# Replacements in a minibinder against a Schlafen AlbA-2 domain protein

The starting design is a 64-residue helical minibinder that rests its first two helices, and the loop between them, against the C-terminal region of a Schlafen AlbA-2 domain-containing protein from Brachybacterium phenoliresistens. All structures and binding effects described here come from prediction, and none from a laboratory measurement.

Target sequence: MSNSEFASTVSEVLLESSAYEMKQGLLRLESGASVITSTLFDRILRTVTAISNSFPKQGGHVLIGVADSDSDADRVYEIYGVSPIIYRTLRIVGVEREADAMGVSFDEYWDAVIRKISMSSKLDSSYAKRVAKSARVAVHEGRKMLVIDAPTTRDPVAFDGKYFERIGTSTEEVKDLIAFGRGFDL

Starting design: MSDSAEELLARLIRAMKRGNPGATRFFFLILATLNEDEQEIQQLVRRAARRAEERDEEERRRRR

Computed backbone of the complex, before any changes:
């Protein structure tokens, strides 16, 4: 992803907060973490579907390597010795430290992420392929971030046989499927 | 059951006829979550199917 493409993505994120999500990383934010757990990764994919469902005509983004709070950024520093780079209010911590913690190269880390998206048993395969194809690495001042797009959709997107949507700052399971379904151009 | 449910199910039936697996999954999940008696659900689906056919016929007329 070019510098100008990343700057445009950040502008969109700052304009519509419910259409995006920021995560410091894919490993649990604990000393000694060395694997991407399915629980944490599935929560990210669930949020990707929820953004597509809530913004079916616009889509959205999930940024990995951006701390969502000062508390998370402080924990990244405590565990990894990485201080955030502040860019337009974003706390950029990057994800290279996670490849190191896993004992793999960044290319291996990236390949694992793409494989977990494209081969997810929780997503319809066509949706998973769309997400995997649009996923990109952004670099800012030497720090690598993952940009995962929530693609536009004409129909509701399932996650693990259920449907999720964005309500303010959270990802919530849909309770009223009739009301939910009316929001789509089927 | 409401008219909005019938209209949504009709739209889903049309999408299913186009071979859309996402619409198919959503259609059957809706039916599974309706806690109505079986006769009411069958009547709703029949009405929705008729509405879907009407919509298809209207579209064919506009394209002539």
């Amino acid at each position: 992803m070019s510098n100008s493409e990343f700057a445009s993505t950040v502008s969109e994120v700052l304009l519509e907060s419910s259409a995006y999500e920021m995560k410091q990383g894919l490993l649990r934010l604990e000393s000694g973490a060395s694997v991407i757990t399915s629980t944490l990764f599935d929560r990210i994919l669930r949020t990707v579907t929820a953004i597509s469902n809530s913004f079916p005509k616009q889509g959205g983004h999930v940024l990995i390597g951006v701390a969502d709070s000062d508390s998370d950024a402080d924990r990244v520093y405590e565990i990894y010795g990485v201080s955030p780079i502040i860019y337009r209010t974003l706390r950029i911590v990057g994800v290279e430290r996670e490849a190191d913690a896993m004992g793999v190269s960044f290319d291996e880390y990236w390949d694992a992420v793409i494989r977990k998206i494209s081969m997810s048993s929780k997503l319809d395969s066509s949706y998973a392929k769309r997400v995997a194809k649009s996923a990109r690495v952004a670099v800012h001042e030497g720090r690598k971030m993952l940009v995962i797009d929530a693609p536009t959709t004409r129909d509701p997107v399932a996650f693990d046989g259920k449907y999720f949507e964005r309500i303010g700052t959270s990802t919530e399971e849909v309770k009223d499927l009739i009301a939910f379904g009316r929001g789509f151009d089927l | 059951m409401s008219d909005s449910a019938e209209e949504l199910l009709a739209r889903l039936i049309r999408a299913m006829k186009r071979g859309n697996p996402g619409a198919t999954r959503f259609f059957f999940l809706i039916l599974a979550t309706l806690n109505e008696d079986e006769q009411e659900i069958q009547q709703l689906v029949r009405r929705a199917a008729r509405r879907a056919e009407e919509r298809d016929e209207e579209e064919r007329r506009r394209r002539r």

The binder's second helix sets Phe26 among target residues Pro156, Tyr163, Leu177, Phe180 and Gly181, with Leu29, Ile30 and Thr33 of the same helix gathered around the target's Leu177. The first helix runs along the target from Ile178 to the terminal Leu186. Each candidate below is compared with the parent sequence, meaning the best design up to that point.

## R11F/T33F

With R11F/T33F, predicted binding is much weaker. In the parent, Arg11 on the first helix hydrogen-bonds to the backbone of target Phe184 and lies against target Leu186, while Thr33 on the second meets target Leu177. Phenylalanine cannot donate that hydrogen bond, and it is much bulkier than threonine. Either change could be responsible, and the candidate has no reliable pose to inspect.

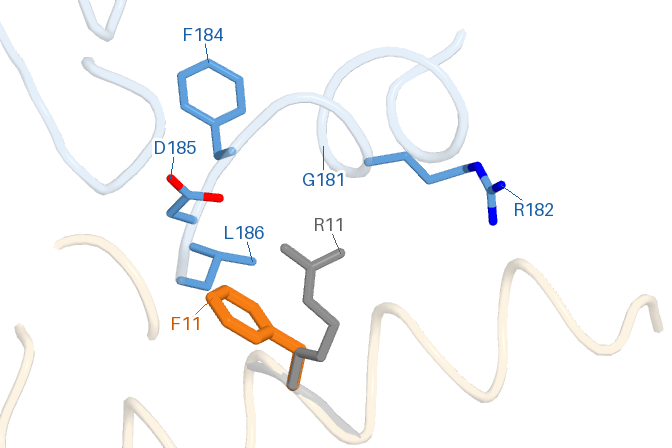
R11F (old side chain gray, new orange) is overlaid on the parent's pose beside target Phe184 and Leu186 (blue). Each close-up shows one of several predicted models, with close polar atoms joined by dashes; some don't hold up in repeat predictions, and the text doesn't count them.

## R25L/F26V

R25L/F26V is expected to reduce affinity sharply. Both positions are on the second helix, where the parent's Arg25 forms a salt bridge with target Asp124 and Phe26 fills the largely nonpolar site beside target Tyr163 and Phe180. Leucine has no charge to offer, and valine lacks the reach of a ring. The complex becomes uncertain, plausibly because neighboring anchors go together.

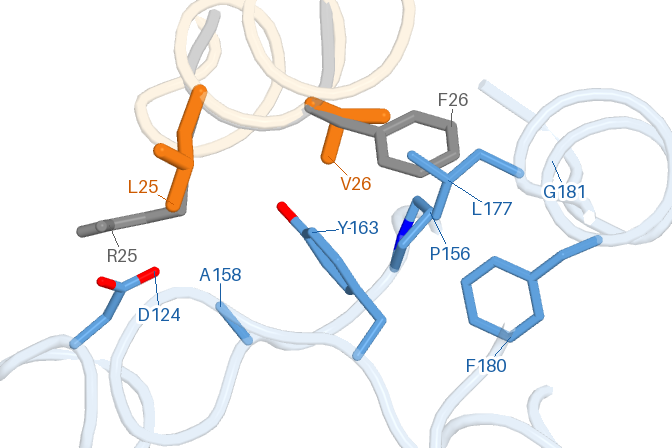
R25L/F26V is superimposed on the parent's pose, with target Asp124, Pro156, Tyr163 and Phe180.

## G22A/R55A

Computed binding goes up with G22A/R55A. Gly22, early in the binder's second helix, only grazes target Asp155 and Tyr163, whereas alanine rests its methyl group against Asp155 and generally suits a helix better. Position 55, on the third helix, has no persistent contact with the target as either residue.

Elsewhere, binder Arg18 is no longer close to the like charge of target Arg154, and binder Arg11 stops packing against target Leu186. Closer packing at position 22 or less repulsion could explain the gain, but the replacements cannot be credited separately. Both enter the parent sequence.

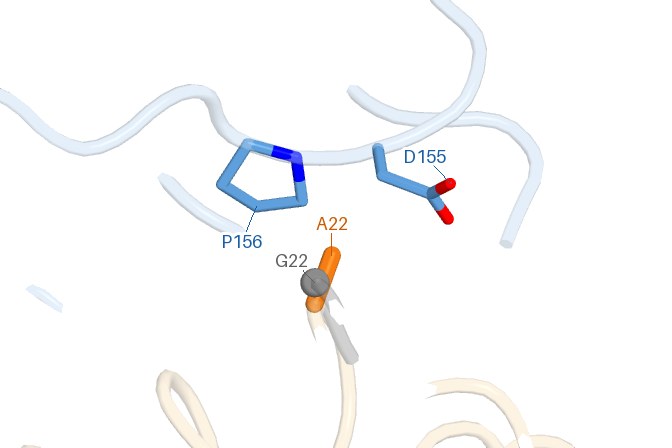
G22A is shown next to target Asp155 and Pro156.

## L8I/N20M

The L8I/N20M candidate is predicted to be strongly deleterious. The parent's Leu8, on the first helix, lies over target Ile178 and Gly181, and its loop residue Asn20 hydrogen-bonds to target Asp155. Isoleucine branches nearer the backbone and may fit that surface less well, while methionine has no side-chain donor for the carboxylate. Without a trustworthy pose, both explanations remain inferences.

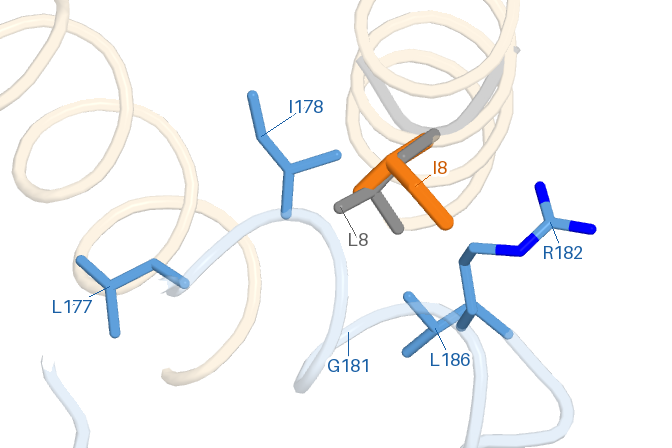
L8I is shown with target Leu177, Ile178 and Gly181.

## L12H/L29M

Computed binding falls steeply for L12H/L29M, and the binder's placement becomes doubtful. In the parent, Leu12 on the first helix covers target Leu186, and Leu29 on the second touches target Tyr163 and Leu177. Histidine brings polar atoms to a hydrocarbon contact. Methionine stays nonpolar but is more flexible than leucine, and its share of the loss is unknown.

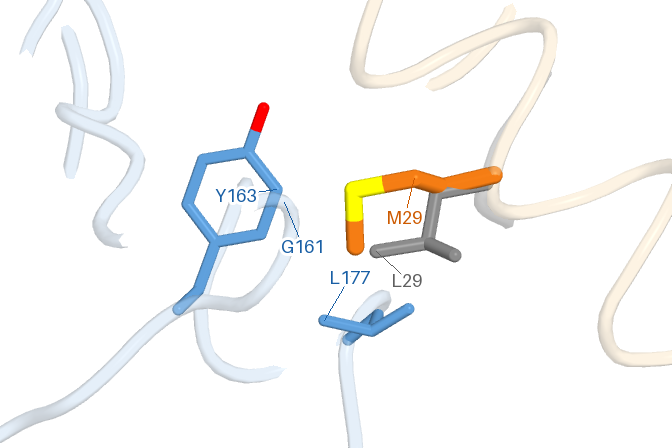
L29M is placed on the parent's pose near target Gly161, Tyr163 and Leu177.

## R18K/A22I

R18K/A22I is expected to reduce affinity greatly. Binder Arg18, at the end of the first helix, now only brushes target Leu186, and lysine preserves its charge. Binder Ala22 already sits against target Asp155, so a larger, branched isoleucine may crowd the acidic loop. That seems the likelier cause, although no dependable structure confirms it.

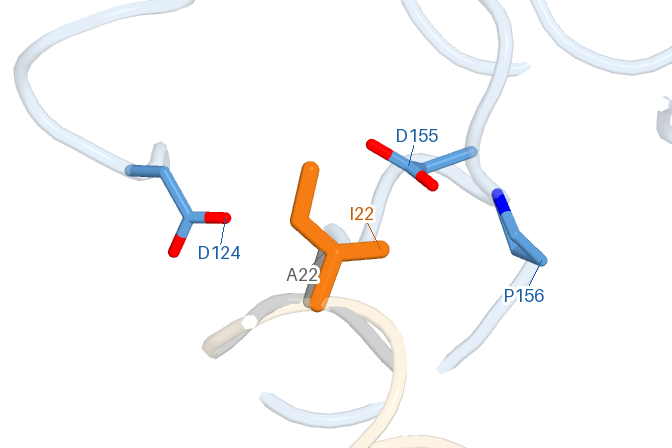
A22I is overlaid on the parent's pose among target Asp124, Asp155 and Pro156.

## R11L/I30K

For R11L/I30K, predicted binding is far weaker. Leucine cannot replace the hydrogen bond from binder Arg11 to the backbone of target Phe184. On the second helix, lysine puts a charge where Ile30 lies against target Leu177 and Ile178, and burying a charge there would probably be costly. The candidate finds no well-defined position on the target.

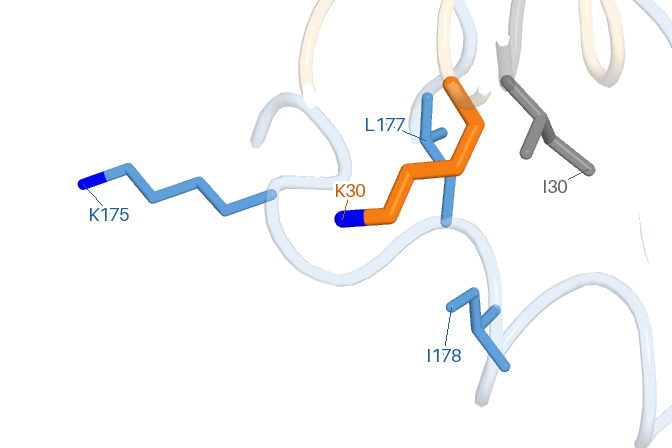
I30K is shown beside target Lys175, Leu177 and Ile178.

## A5L/F26L

A5L/F26L is predicted to be highly deleterious. The parent's Ala5, early in the first helix, already touches target Ile178 and may have little room to grow. Leucine at binder position 26 remains hydrophobic but lacks the broad, flat face that phenylalanine presents between target Pro156, Tyr163 and Phe180. The unresolved pose echoes the valine candidate and suggests that the ring matters, though neither tests it alone.

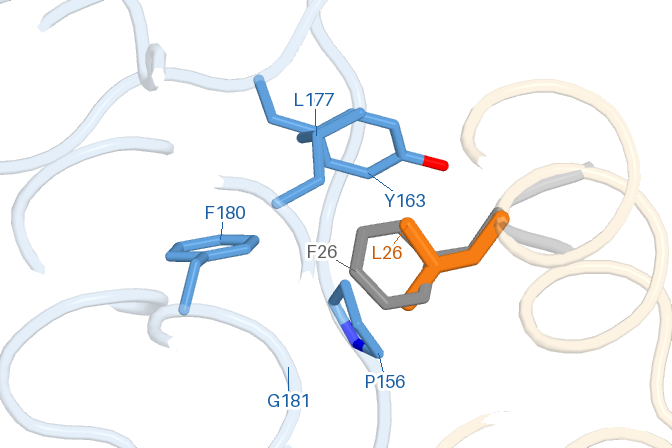
F26L is superimposed on the parent's pose, surrounded by target Pro156, Tyr163, Leu177, Phe180 and Gly181.

## A5L/R11Y

Combining A5L with R11Y sends computed binding far down. Leucine again adds bulk where binder Ala5 meets target Ile178. Tyrosine can donate a hydrogen bond, but its rigid ring may not reach the backbone of target Phe184 as the flexible Arg11 does. The prediction settles on no clear arrangement, so either could be at fault.

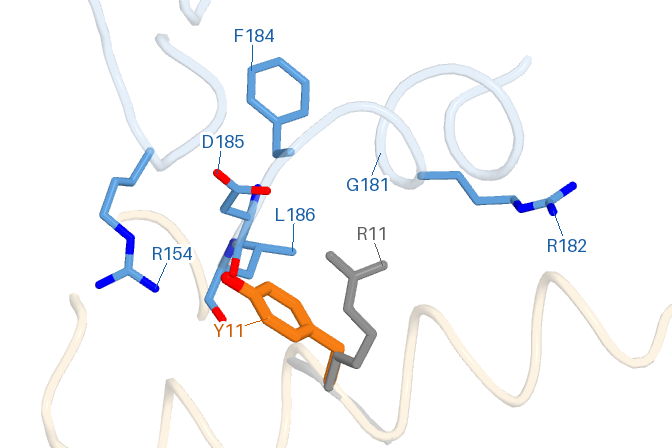
R11Y is laid over the parent's pose near target Arg182, Phe184, Asp185 and Leu186.

## R25N/I30F

R25N/I30F is expected to reduce affinity. Binder Asn25 hydrogen-bonds to target Tyr163 in place of arginine's salt bridge with Asp124, and binder Phe30 meets target Leu177 and Ile178 just as isoleucine does.

Contacts along the first helix also shift. Its Ala5, Leu8 and Leu12 lose target Ile178, Gly181 and Leu186, respectively. In exchange, binder Ser4 reaches Ile178, Ala15 reaches Leu186, and Arg11 gains a hydrogen bond to the Gly181 backbone. These additions apparently do not repay the lost charge pair and packing.

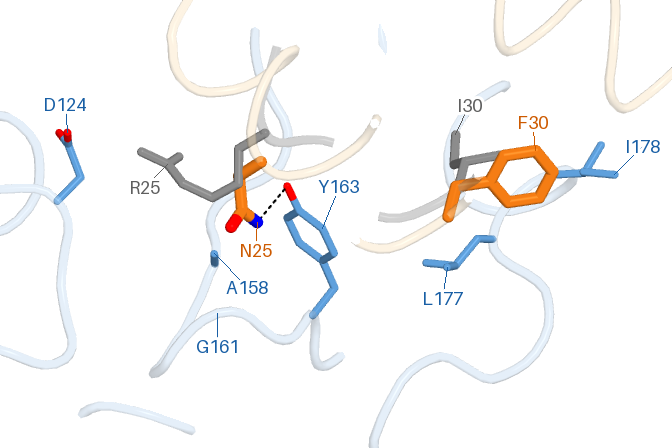
R25N/I30F is shown with target Asp124, Tyr163, Leu177 and Ile178.

## A5E/N20E

Predicted binding is considerably weaker with A5E/N20E, and no convincing complex emerges. One glutamate replaces the binder alanine lying against nonpolar target Ile178. The other replaces the loop asparagine bonded to target Asp155, turning a donor into a like charge. Both look chemically unfavorable, even with the target's positive Arg154 next to that aspartate.

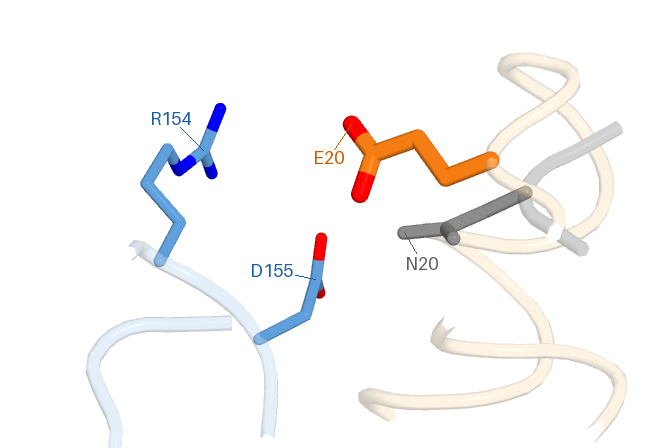
N20E is shown near target Arg154 and Asp155.

## S4A/N20S

S4A/N20S is predicted to be severely deleterious, leaving the pose undetermined. In the parent, Ser4 at the start of the first helix touches target Arg182, and Asn20 bonds to target Asp155. Alanine removes a hydroxyl, while serine is shorter than asparagine but can still donate a hydrogen bond. The contacts do not explain so large a loss from such modest changes.

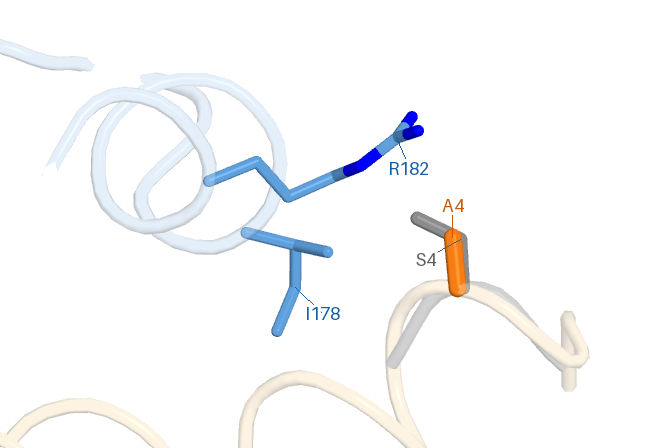
S4A is overlaid on the parent's pose beside target Ile178 and Arg182.

## R11Y/R25Q

Computed binding drops heavily with R11Y/R25Q. The parent uses Arg11 to bond to the backbone of target Phe184 and Arg25 to pair with target Asp124. Both replacements keep a polar group but give up the positive charge and long, flexible reach. No credible pose results, which suggests that polarity alone is not enough at one or both positions.

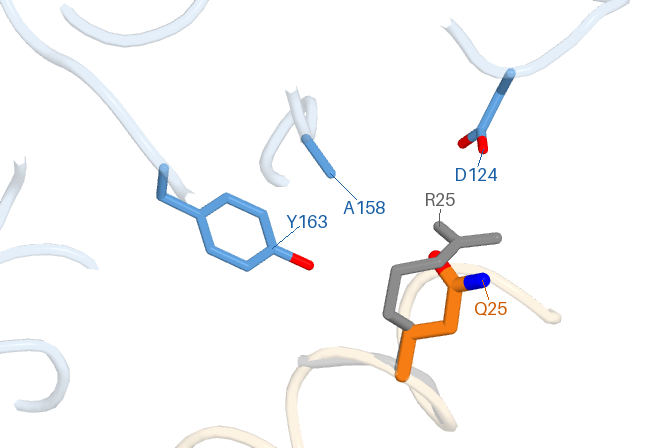
R25Q is placed on the parent's pose with target Asp124, Ala158 and Tyr163.

## A22G/L29F

A22G/L29F is expected to enhance affinity. Binder Phe29 keeps leucine's contacts with target Tyr163 and Leu177 and extends to Lys162, and binder Arg11 regains its packing against target Leu186. The restored Gly22 only skims target Asp155 and Pro156.

The broader aromatic surface is a reasonable explanation, since it adds coverage in a rigid form that methionine does not offer, but it is not tested alone. The result also shows that alanine at position 22 is dispensable in this background. Both replacements are carried forward, along with the earlier R55A.

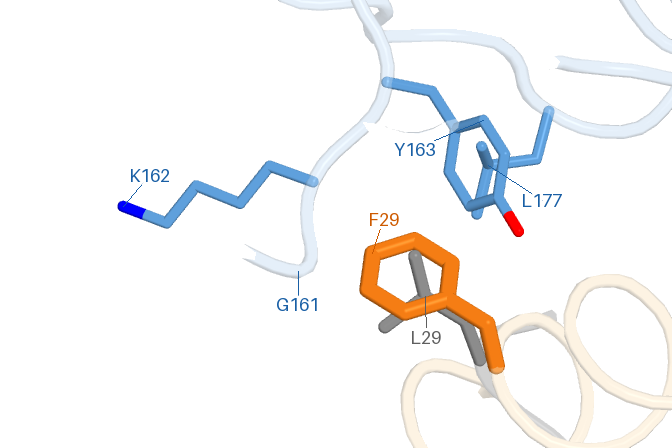
L29F is shown against target Gly161, Lys162, Tyr163 and Leu177.

## N20S/T33N

Predicted binding is stronger with N20S/T33N. Binder Ser20 retains the hydrogen bond to target Asp155, and Asn33 touches target Leu177 as threonine does, while binder Ile30 loses its contact with that leucine. These contacts give no clear reason for the gain, and both replacements are kept.

N20S also appears in the much weaker S4A/N20S candidate. Serine is therefore not unsuitable in itself, and the difference may lie in its partner replacement or in the changed parent.

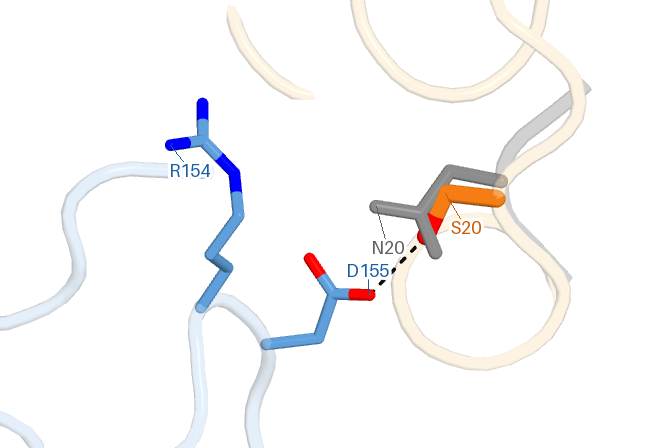
N20S is shown beside target Arg154 and Asp155.

## The resulting design and what the target favors

The best design carries N20S/L29F/T33N/R55A relative to the start. Its predicted binding is much stronger, and its interface is modelled with confidence.

Final sequence: MSDSAEELLARLIRAMKRGSPGATRFFFFILANLNEDEQEIQQLVRRAARRAEEADEEERRRRR

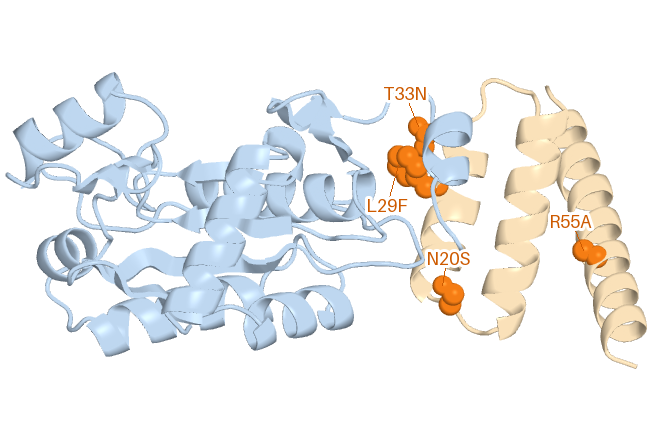
The whole final complex shows the target in pale blue, the binder in pale orange and the side chains that differ from the start as orange spheres.

The predictions favor an aromatic center on the binder's second helix: Phe26 in the site formed by target Pro156, Tyr163, Leu177, Phe180 and Gly181, with a backbone hydrogen bond to Tyr163, and Phe29 across Lys162, Tyr163 and Leu177. Around it they favor aliphatic side chains of matching size, with binder Ala5, Leu8 and Ile30 on target Ile178, and binder Leu12 and Ala15 on target Leu186.

At the edges, the favored binder keeps Arg25 for target Asp124, Arg11 for the Phe184 backbone, and a small neutral donor at position 20 for Asp155. Position 22 accepts glycine or alanine, and position 33 threonine or asparagine. Binder Arg18 ends up bonded to the backbone of target Leu186 and again near Arg154, so that like-charge approach appears tolerable.

The predictions argue against shrinking the binder's Phe26, replacing Arg11 or Arg25, adding bulk at positions 5, 22 or 33, putting charged or polar groups in place of Ala5, Leu12 or Ile30, and facing target Asp155 with an acid. Because every candidate changes two positions, these preferences are firmer as a pattern than for any single residue.